Nanobody variants against large ribosomal subunit protein bL21

Target, bL21: MSYAIVQISGKQYKVSEGDKITVARLEAEEGETVKITDVLLASNGTDVKIGEPLVAGAEVSIRITEHNRAPKIRVAKFKSKSKYRKVNGHKQLQTLVEVIKIKA

Starting nanobody, numbered sequentially along the chain: QVQLQESGGGLVQAGGSLRLSCAASGTDLSLNITGWYRQAPGKEREFVATIISDGSTLYADSVKGRFTISRDNAKNTVYLQMNSLKPEDTAVYYCAVHDLYDRRRGKITVYWGQGTQVTVSS

Predicted starting complex, target first:
């Protein structure tokens, strides 16, 4: 029962192999596997390794499943006096990933 | 400067309870990872419990069901409620924070408290 705490894009996630989690938007393409080396704590099921600050040699492999998007641009009606379009992208962009492997 | 102050340790009979506190200054525990670790004489420091920014928690198997970690964001304090204490829980308990936004260094930094003694008599 392996688990880890990782930092991805400034946020921390508690993960186990097989987890499907939503993280802050990643640049990798859907279907790619990314190795996360910012591992703050890792367990192989019996022993826990504590990062000081990171667990040396540890990595978590994730596969990009899909990117979720905030609404891109709200289509505004143009009146003859409109000056600017308002762009609303306040929801954070997110990426759904699957945790493939935890190397503790 | 980041400072962590542990308190709440002491002597307790087996089966008893204690609550440890870790009050922080110079870092926002709600944005970071805070954990409790312990070291018995002659042994390596071992993991006890941790709480991350979203409130998720992890526990060592030896303490699951007996210990509860929690955070009070308004007081910038993390707690460890220890119930059903056993003599093997005797150790110095340390609070540590992984400060993920240490602007002075531009990297993750770990800060440790000075520890509080917990002694569980049989």
């Amino acid at each position: 029962m392996s688990y880890a705490i990782v930092q991805i894009s400034g946020k921390q996630y508690k993960v186990s192999e097989g987890d499907k989690i939503t993280v802050a938007r990643l640049e990798a393409e859907e279907g790619e596997t990314v190795k996360i080396t910012d591992v703050l704590l890792a367990s192989n099921g019996t022993d826990v390794k504590i990062g000081e600050p990171l667990v040396a040699g540890a990595e978590v492999s994730i596969r990009i499943t899909e990117h979720n998007r905030a609404p891109k641009i709200r289509v505004a009606k143009f009146k003859s006096k409109s000056k600017y379009r308002k762009v609303n992208g306040h929801k954070q962009l997110q990426t759904l990933v699957e945790v493939i492997k935890i190397k503790a | 400067q980041v400072q962590l102050q542990e308190s709440g340790g002491g002597l307790v009979q087996a089966g008893g309870s204690l609550r440890l506190s870790c009050a922080a200054s110079g870092t926002d525990l709600s944005l970071n990872i805070t954990g409790w670790y312990r070291q018995a004489p002659g042994k390596e420091r071992e993991f006890v419990a941790t709480i991350i920014s979203d409130g998720s928690t992890l526990y060592a198997d030896s303490v699951k069901g007996r210990f509860t970690i929690s955070r009070d964001n308004a007081k910038n304090t993390v707690y460890l409620q220890m119930n059903s204490l056993k003599p093997e829980d005797t150790a110095v308990y340390y609070c540590a924070v992984h400060d993920l936004y240490d602007r002075r260094r531009g990297k993750i930094t770990v800060y440790w408290g000075q520890g509080t003694q917990v002694t569980v008599s049989s």

All structures and binding outcomes here are computed by a model, not measured.

Variant 1. When Leu58 to Gln (CDR2) and Leu100 to Asn (CDR3) enter the starting nanobody, predicted binding improves. Gln58 keeps leucine's packing against target Tyr3, Ile5 and Lys14, while Asn100 holds target Gln7 but releases Gln12. Hydrogen bonding to that Gln12 shifts from binder Ser53 to the Ile33 backbone. Neither mutation can be credited alone, and the pair becomes the baseline.

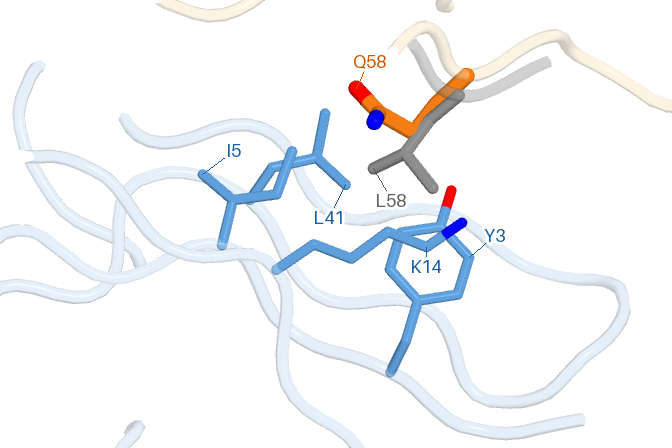
Leu58 to Gln beside target Tyr3, Ile5, Lys14 and Leu41, with the old side chain gray, the new one orange and target residues blue. Each close-up shows one of several predicted models, with close polar atoms joined by dashes; the text follows the consensus of the predictions, so the two can differ.

Variant 2. Thr57 to Glu (CDR2) with Asn100 to Thr is a roughly neutral change for predicted binding. Position 57 only grazes target Lys14 either way, so the added negative charge apparently finds no firm partner. Thr100, also small and polar, packs against target Gln7 as asparagine does. The baseline stays.

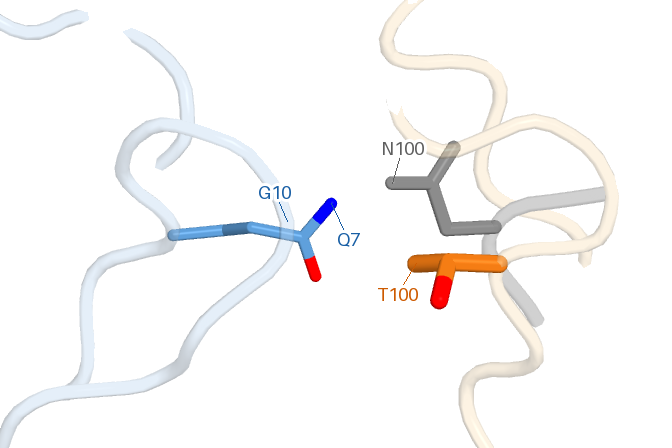
Asn100 to Thr, with target Gln7 and Gly10.

Variant 3. For Thr57 to Ser with Gln58 to Arg, the prediction is far looser binding than the baseline. The model cannot place the binder reliably, so the new contacts are unknown. Arginine's positive charge may be unwelcome beside target Lys14, though the serine's effect is not separated from it.

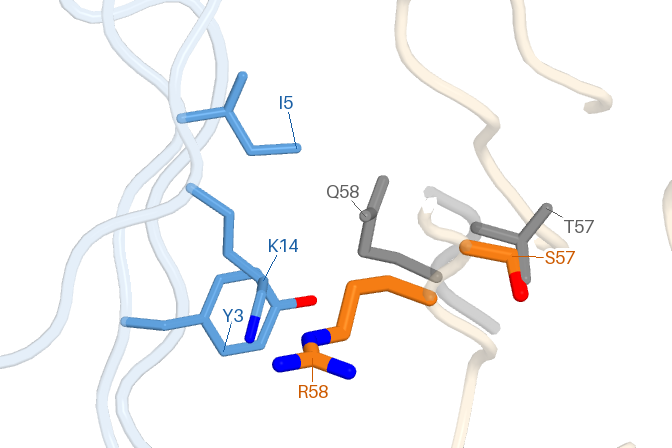
Gln58 to Arg and Thr57 to Ser, with target Tyr3, Ile5 and Lys14.

Variant 4. Ile33 to Val (CDR1), Ser53 to Thr (CDR2) and Ile108 to Leu (CDR3) are compared with the baseline, and predicted binding is worse. Val33 and Leu108 keep their packing partners, and Thr53 hydrogen-bonds to target Gln12 in place of the residue 33 backbone. However, binder Phe47 leaves target Ile50 and binder Asn100 leaves Gln7, suggesting that small shape changes disturb the wider fit.

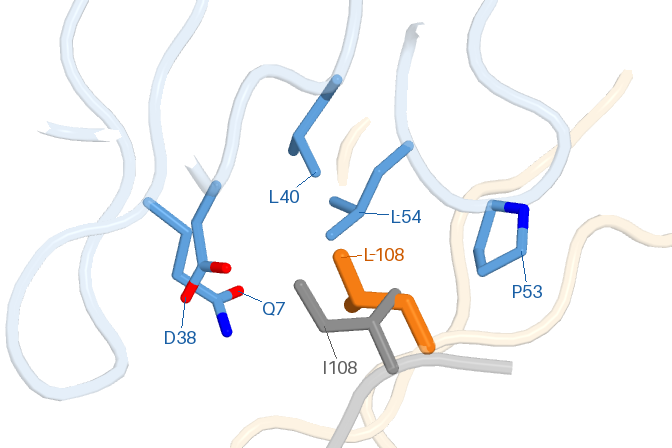
Ile108 to Leu, with target Gln7, Asp38, Leu40, Pro53 and Leu54.

Variant 5. Leu31 to Phe with Asn32 to Asp, both in CDR1, gives weaker computed binding. Old and new residues only skim target Gln12. The losses lie elsewhere: the binder's Ile33 backbone bond to Gln12 goes, as does its packing on target Ile50 through Phe47 and on Gly51 through His98. The loop may be shifting.

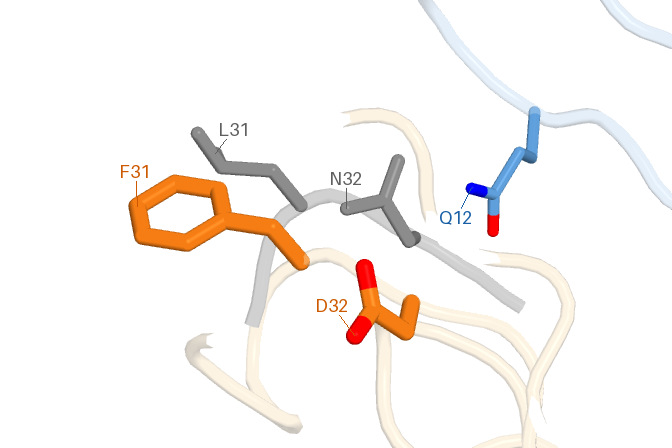
Leu31 to Phe and Asn32 to Asp, with target Gln12.

Variant 6. With Asn32 to Gly and Thr50 to Tyr (CDR2), the binder is expected to fall far short of the baseline. No dependable binding arrangement emerges. Thr50 sits just at the reach of target Ile5 and Leu41, where a ring may not fit, and glycine could loosen CDR1.

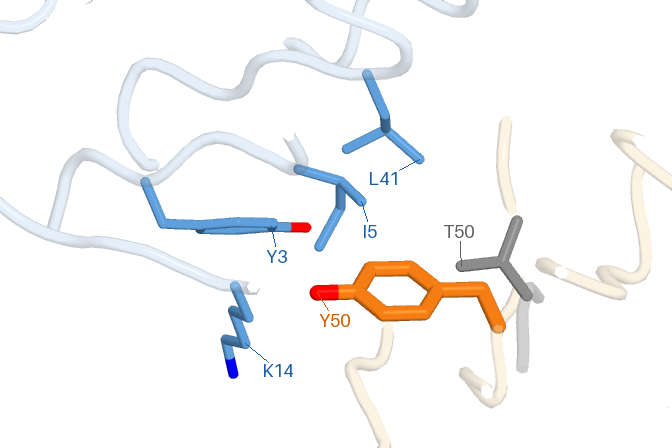
Thr50 to Tyr, with target Tyr3, Ile5, Lys14 and Leu41.

Variant 7. When Thr50 to Ala and Thr57 to Leu enter the baseline, predicted binding weakens. The threonines' light contacts with target Ile5, Leu41 and Lys14 give way to nothing persistent, and binder Ile33 stops packing on target Gln12. Thr50 may suit its space better than a larger or smaller residue, but neither substitution is tested alone.

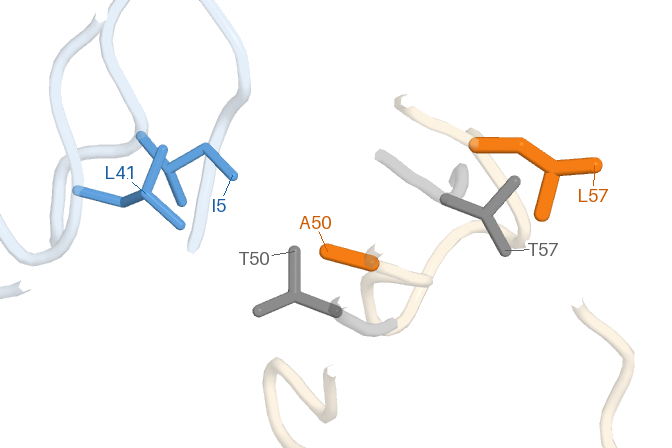
Thr50 to Ala and Thr57 to Leu, with target Ile5 and Leu41.

Variant 8. Ile33 to Met with Gln58 to Met is a large upgrade in predicted binding. Met33 keeps target Ile5 and Leu40 but gives up Gln12, which binder Ser53 now hydrogen-bonds. Met58 retains target Tyr3, Ile5 and Lys14. Flexible, nonpolar side chains plausibly settle better onto these largely hydrophobic strand surfaces, although the contacts alone do not explain so large a gain. Both mutations join the baseline.

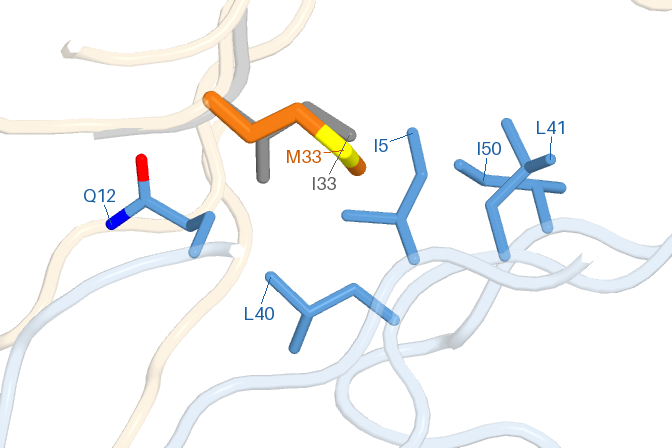
Ile33 to Met, with target Ile5, Gln12, Leu40, Leu41 and Ile50.

Variant 9. For Met33 to Leu with His98 to Ala (CDR3), the prediction is far looser binding. Leu33 still packs against target Ile5 and Leu40. His98 lies against target Leu40, Ile50 and Pro53 and hydrogen-bonds to the backbone of Gly51 and Pro53, while alanine sustains none of this. Losing that ring is the likelier cause.

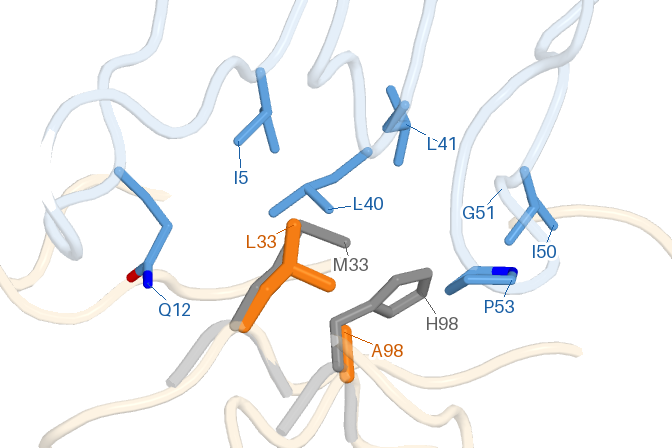
Met33 to Leu and His98 to Ala, with target Ile5, Gln12, Leu40, Leu41, Ile50, Gly51 and Pro53.

Variant 10. Met33 to Lys, Ser53 to Tyr and Met58 to Asp are assessed together, and predicted binding is far worse. The model finds no trustworthy complex. Charges replace the methionines that cover target Ile5, which is probably costly, and tyrosine removes the small hydroxyl side chain that bonds to target Gln12.

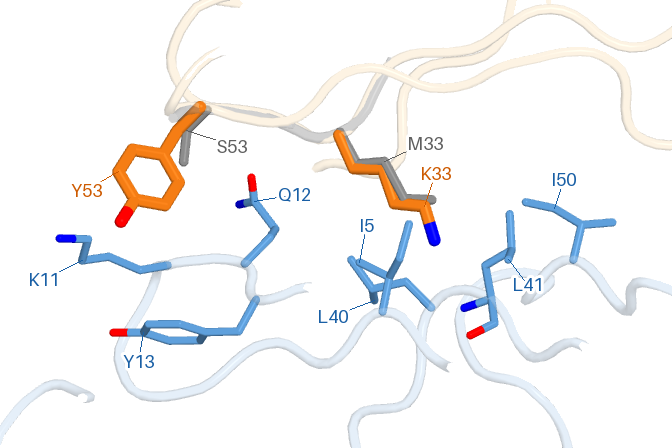
Ser53 to Tyr and Met33 to Lys, laid onto the earlier design's pose, with target Ile5, Lys11, Gln12, Tyr13, Leu40, Leu41 and Ile50.

Variant 11. Met33 to Leu, His98 to Asp and Val110 to Leu (CDR3) give much weaker computed binding. The binder's placement is uncertain. Aspartate lacks histidine's ring and cannot ordinarily donate hydrogen bonds to the target backbone, while Leu110 adds bulk where valine meets target Glu52 and Pro53. Leu33 accompanies both His98 replacements, so it may share the blame.

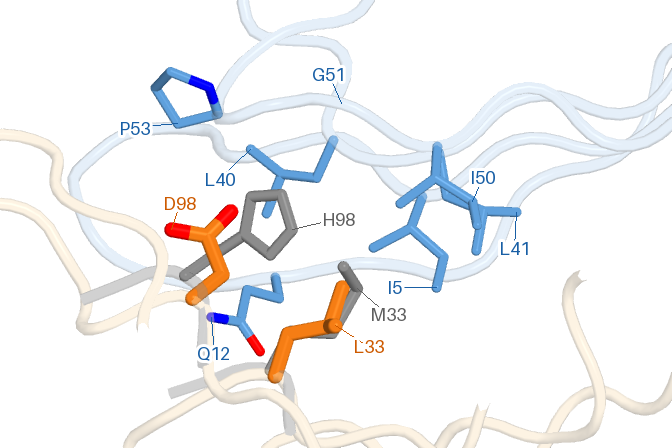
Met33 to Leu and His98 to Asp, with target Ile5, Gln12, Leu40, Leu41, Ile50, Gly51 and Pro53.

Variant 12. Carrying Met33 to Trp, Asn100 to Tyr and Thr109 to Leu (CDR3), the binder is expected to trail the baseline badly. No convincing complex forms in the model. Tryptophan may overfill the space by target Ile5 and Leu40. Asn100 only brushes target Gln7 and Gly10, and Thr109 only Pro53, but their larger replacements could also crowd the interface.

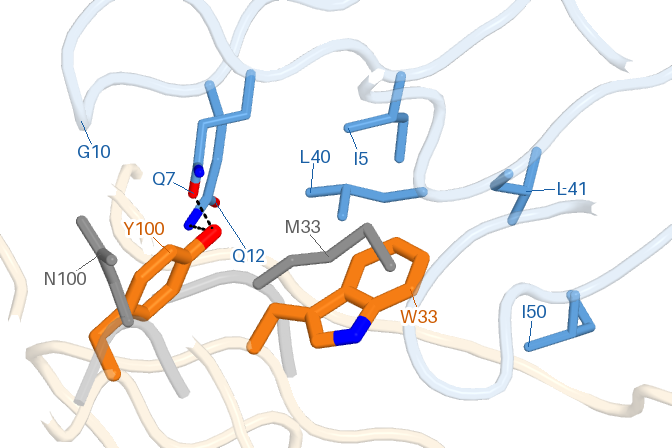
Met33 to Trp and Asn100 to Tyr, with target Ile5, Gln7, Gly10, Gln12, Leu40, Leu41 and Ile50.

Variant 13. When Asn32 to Asp, Met58 to Trp and Val110 to Thr are introduced, predicted binding drops sharply. Asp32 remains marginal, and Trp58 keeps target Ile5 and Lys14 but loses Tyr3. Thr110 trades packing on target Glu52 and Pro53 for a hydrogen bond to the Gly51 backbone. Binder Ile52 also leaves Ile5, and His98 loses its bond to Pro53. The new polar contact apparently cannot offset these losses.

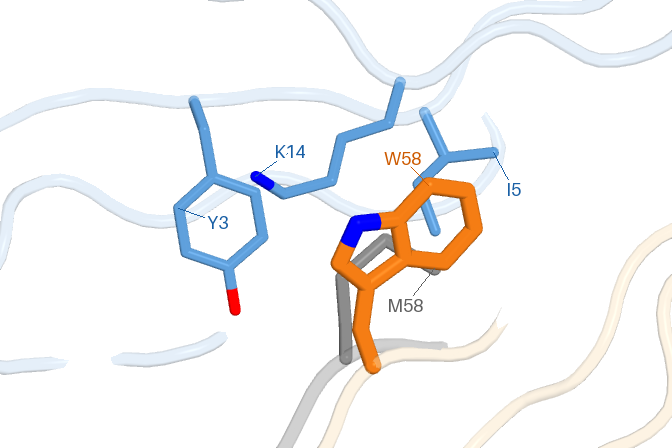
Met58 to Trp, with target Tyr3, Ile5 and Lys14.

Variant 14. Ile52 to Leu (CDR2), Met58 to Tyr and Asn100 to Ile amount to an upgrade in predicted binding. Leu52 keeps target Ile5 and Gln12 but drops Tyr13, and Tyr58 packs only against Lys14, whose long hydrocarbon stem can suit a ring. Ile100 turns a glancing contact with target Gln7 and Gly10 into real packing, and binder Met33 gains Gln12. That added packing may outweigh the losses. All three mutations join the baseline.

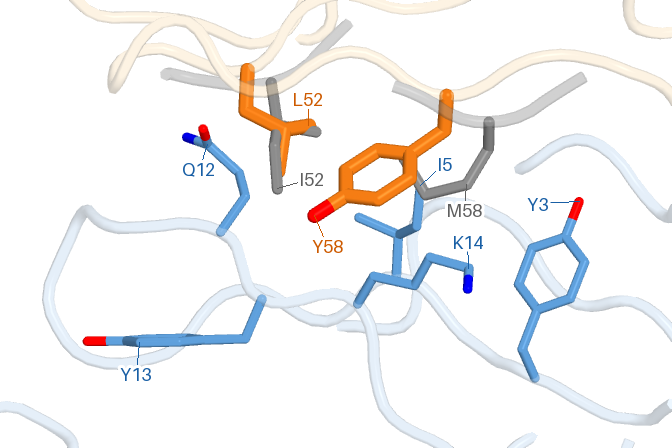
Ile52 to Leu and Met58 to Tyr, with target Tyr3, Ile5, Gln12, Tyr13 and Lys14.

Variant 15. For Leu52 to Ile, Ser53 to Trp and Tyr58 to Met, the prediction is looser binding. Ile52 regains target Tyr13, Met58 regains Tyr3, and Trp53 packs on Lys11 and Gln12 while still hydrogen-bonding to the latter. These richer contacts do not explain the decline. Either the bulk at 53 or the two reversions could be responsible.

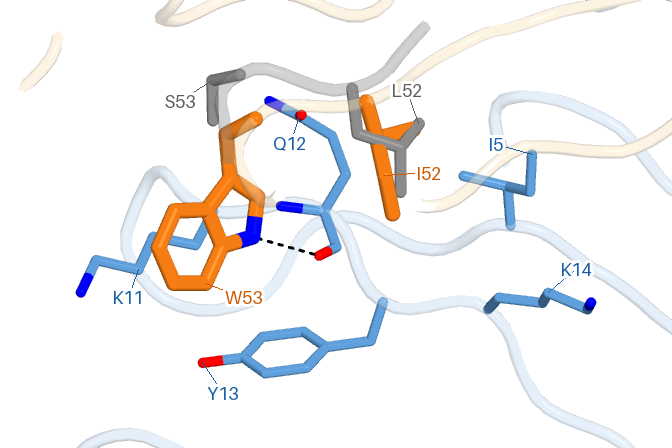
Leu52 to Ile and Ser53 to Trp, with target Ile5, Lys11, Gln12, Tyr13 and Lys14.

Variant 16. Met33 to Ile with Tyr58 to Ile is compared with the baseline, and predicted binding is far worse. The model settles on no reliable arrangement. Ile33 is accommodated in earlier designs, so suspicion falls on Ile58, branched close to the backbone and replacing the ring against target Lys14, or on the combination.

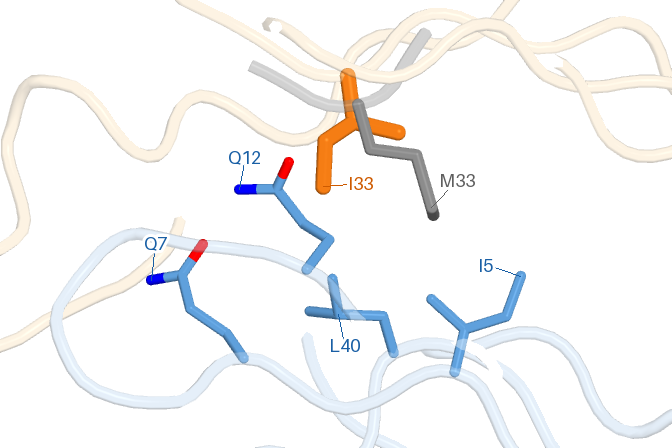
Met33 to Ile, with target Ile5, Gln7, Gln12 and Leu40.

Variant 17. Ser53 to Asn with Gly106 to Ala (CDR3) gives weaker computed binding. Asn53 keeps the backbone bond to target Gln12 but swaps serine's side-chain bond for packing. It also bonds to the target Gly10 backbone, which binder Arg103 releases, so this looks like an exchange more than a gain. Ala106 grazes target Asp38, no longer reaches Gln7, and may restrict the loop.

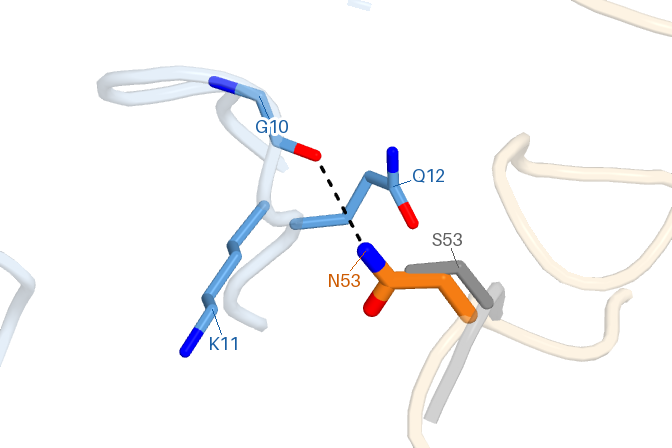
Ser53 to Asn, with target Gly10, Lys11 and Gln12.

The best design overall is variant 14, predicted to bind far better than the start through a confidently modelled interface. Its net mutations are Ile33 to Met, Ile52 to Leu, Leu58 to Tyr and Leu100 to Ile.

Final nanobody: QVQLQESGGGLVQAGGSLRLSCAASGTDLSLNMTGWYRQAPGKEREFVATILSDGSTYYADSVKGRFTISRDNAKNTVYLQMNSLKPEDTAVYYCAVHDIYDRRRGKITVYWGQGTQVTVSS

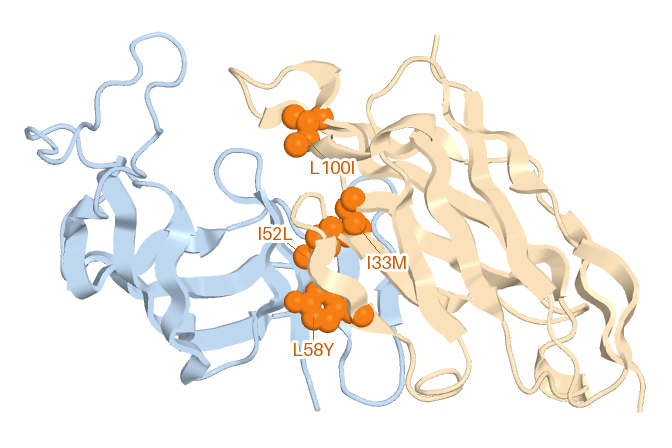
The whole final complex, with the target pale blue, the binder pale orange and side chains that differ from the start as orange spheres.

The predictions favor nonpolar cover for the target's strands, with hydrogen bonds at the margins. On the binder, flexible Met33 lies over target Ile5, Gln12 and Leu40, supported by Leu52. Position 58 needs to pack against target Lys14, and favored designs use uncharged glutamine, methionine or tyrosine. Small, polar Ser53 bonds to target Gln12.

In CDR3, the predictions favor keeping His98, which packs on target Leu40 and Pro53 and bonds to the Gly51 and Pro53 backbone. Aliphatic residues complete the fit: Ile100 against target Gln7 and Gly10, Ile108 against Gln7, Asp38 and Leu40, and Val110 against Glu52 and Pro53. Binder Arg103 bonds to the Gly10 backbone. The framework aromatics Tyr37, Phe47 and Trp112, never mutated here, cover target Leu41, Val48 and Ile50.

The predictions disfavor variants with charge or tryptophan at binder positions 33 or 58, larger residues at 53, or replacements for Thr50, His98 or Val110. Because every variant combines mutations, these preferences remain inferences, and extra contacts alone do not guarantee better predicted binding.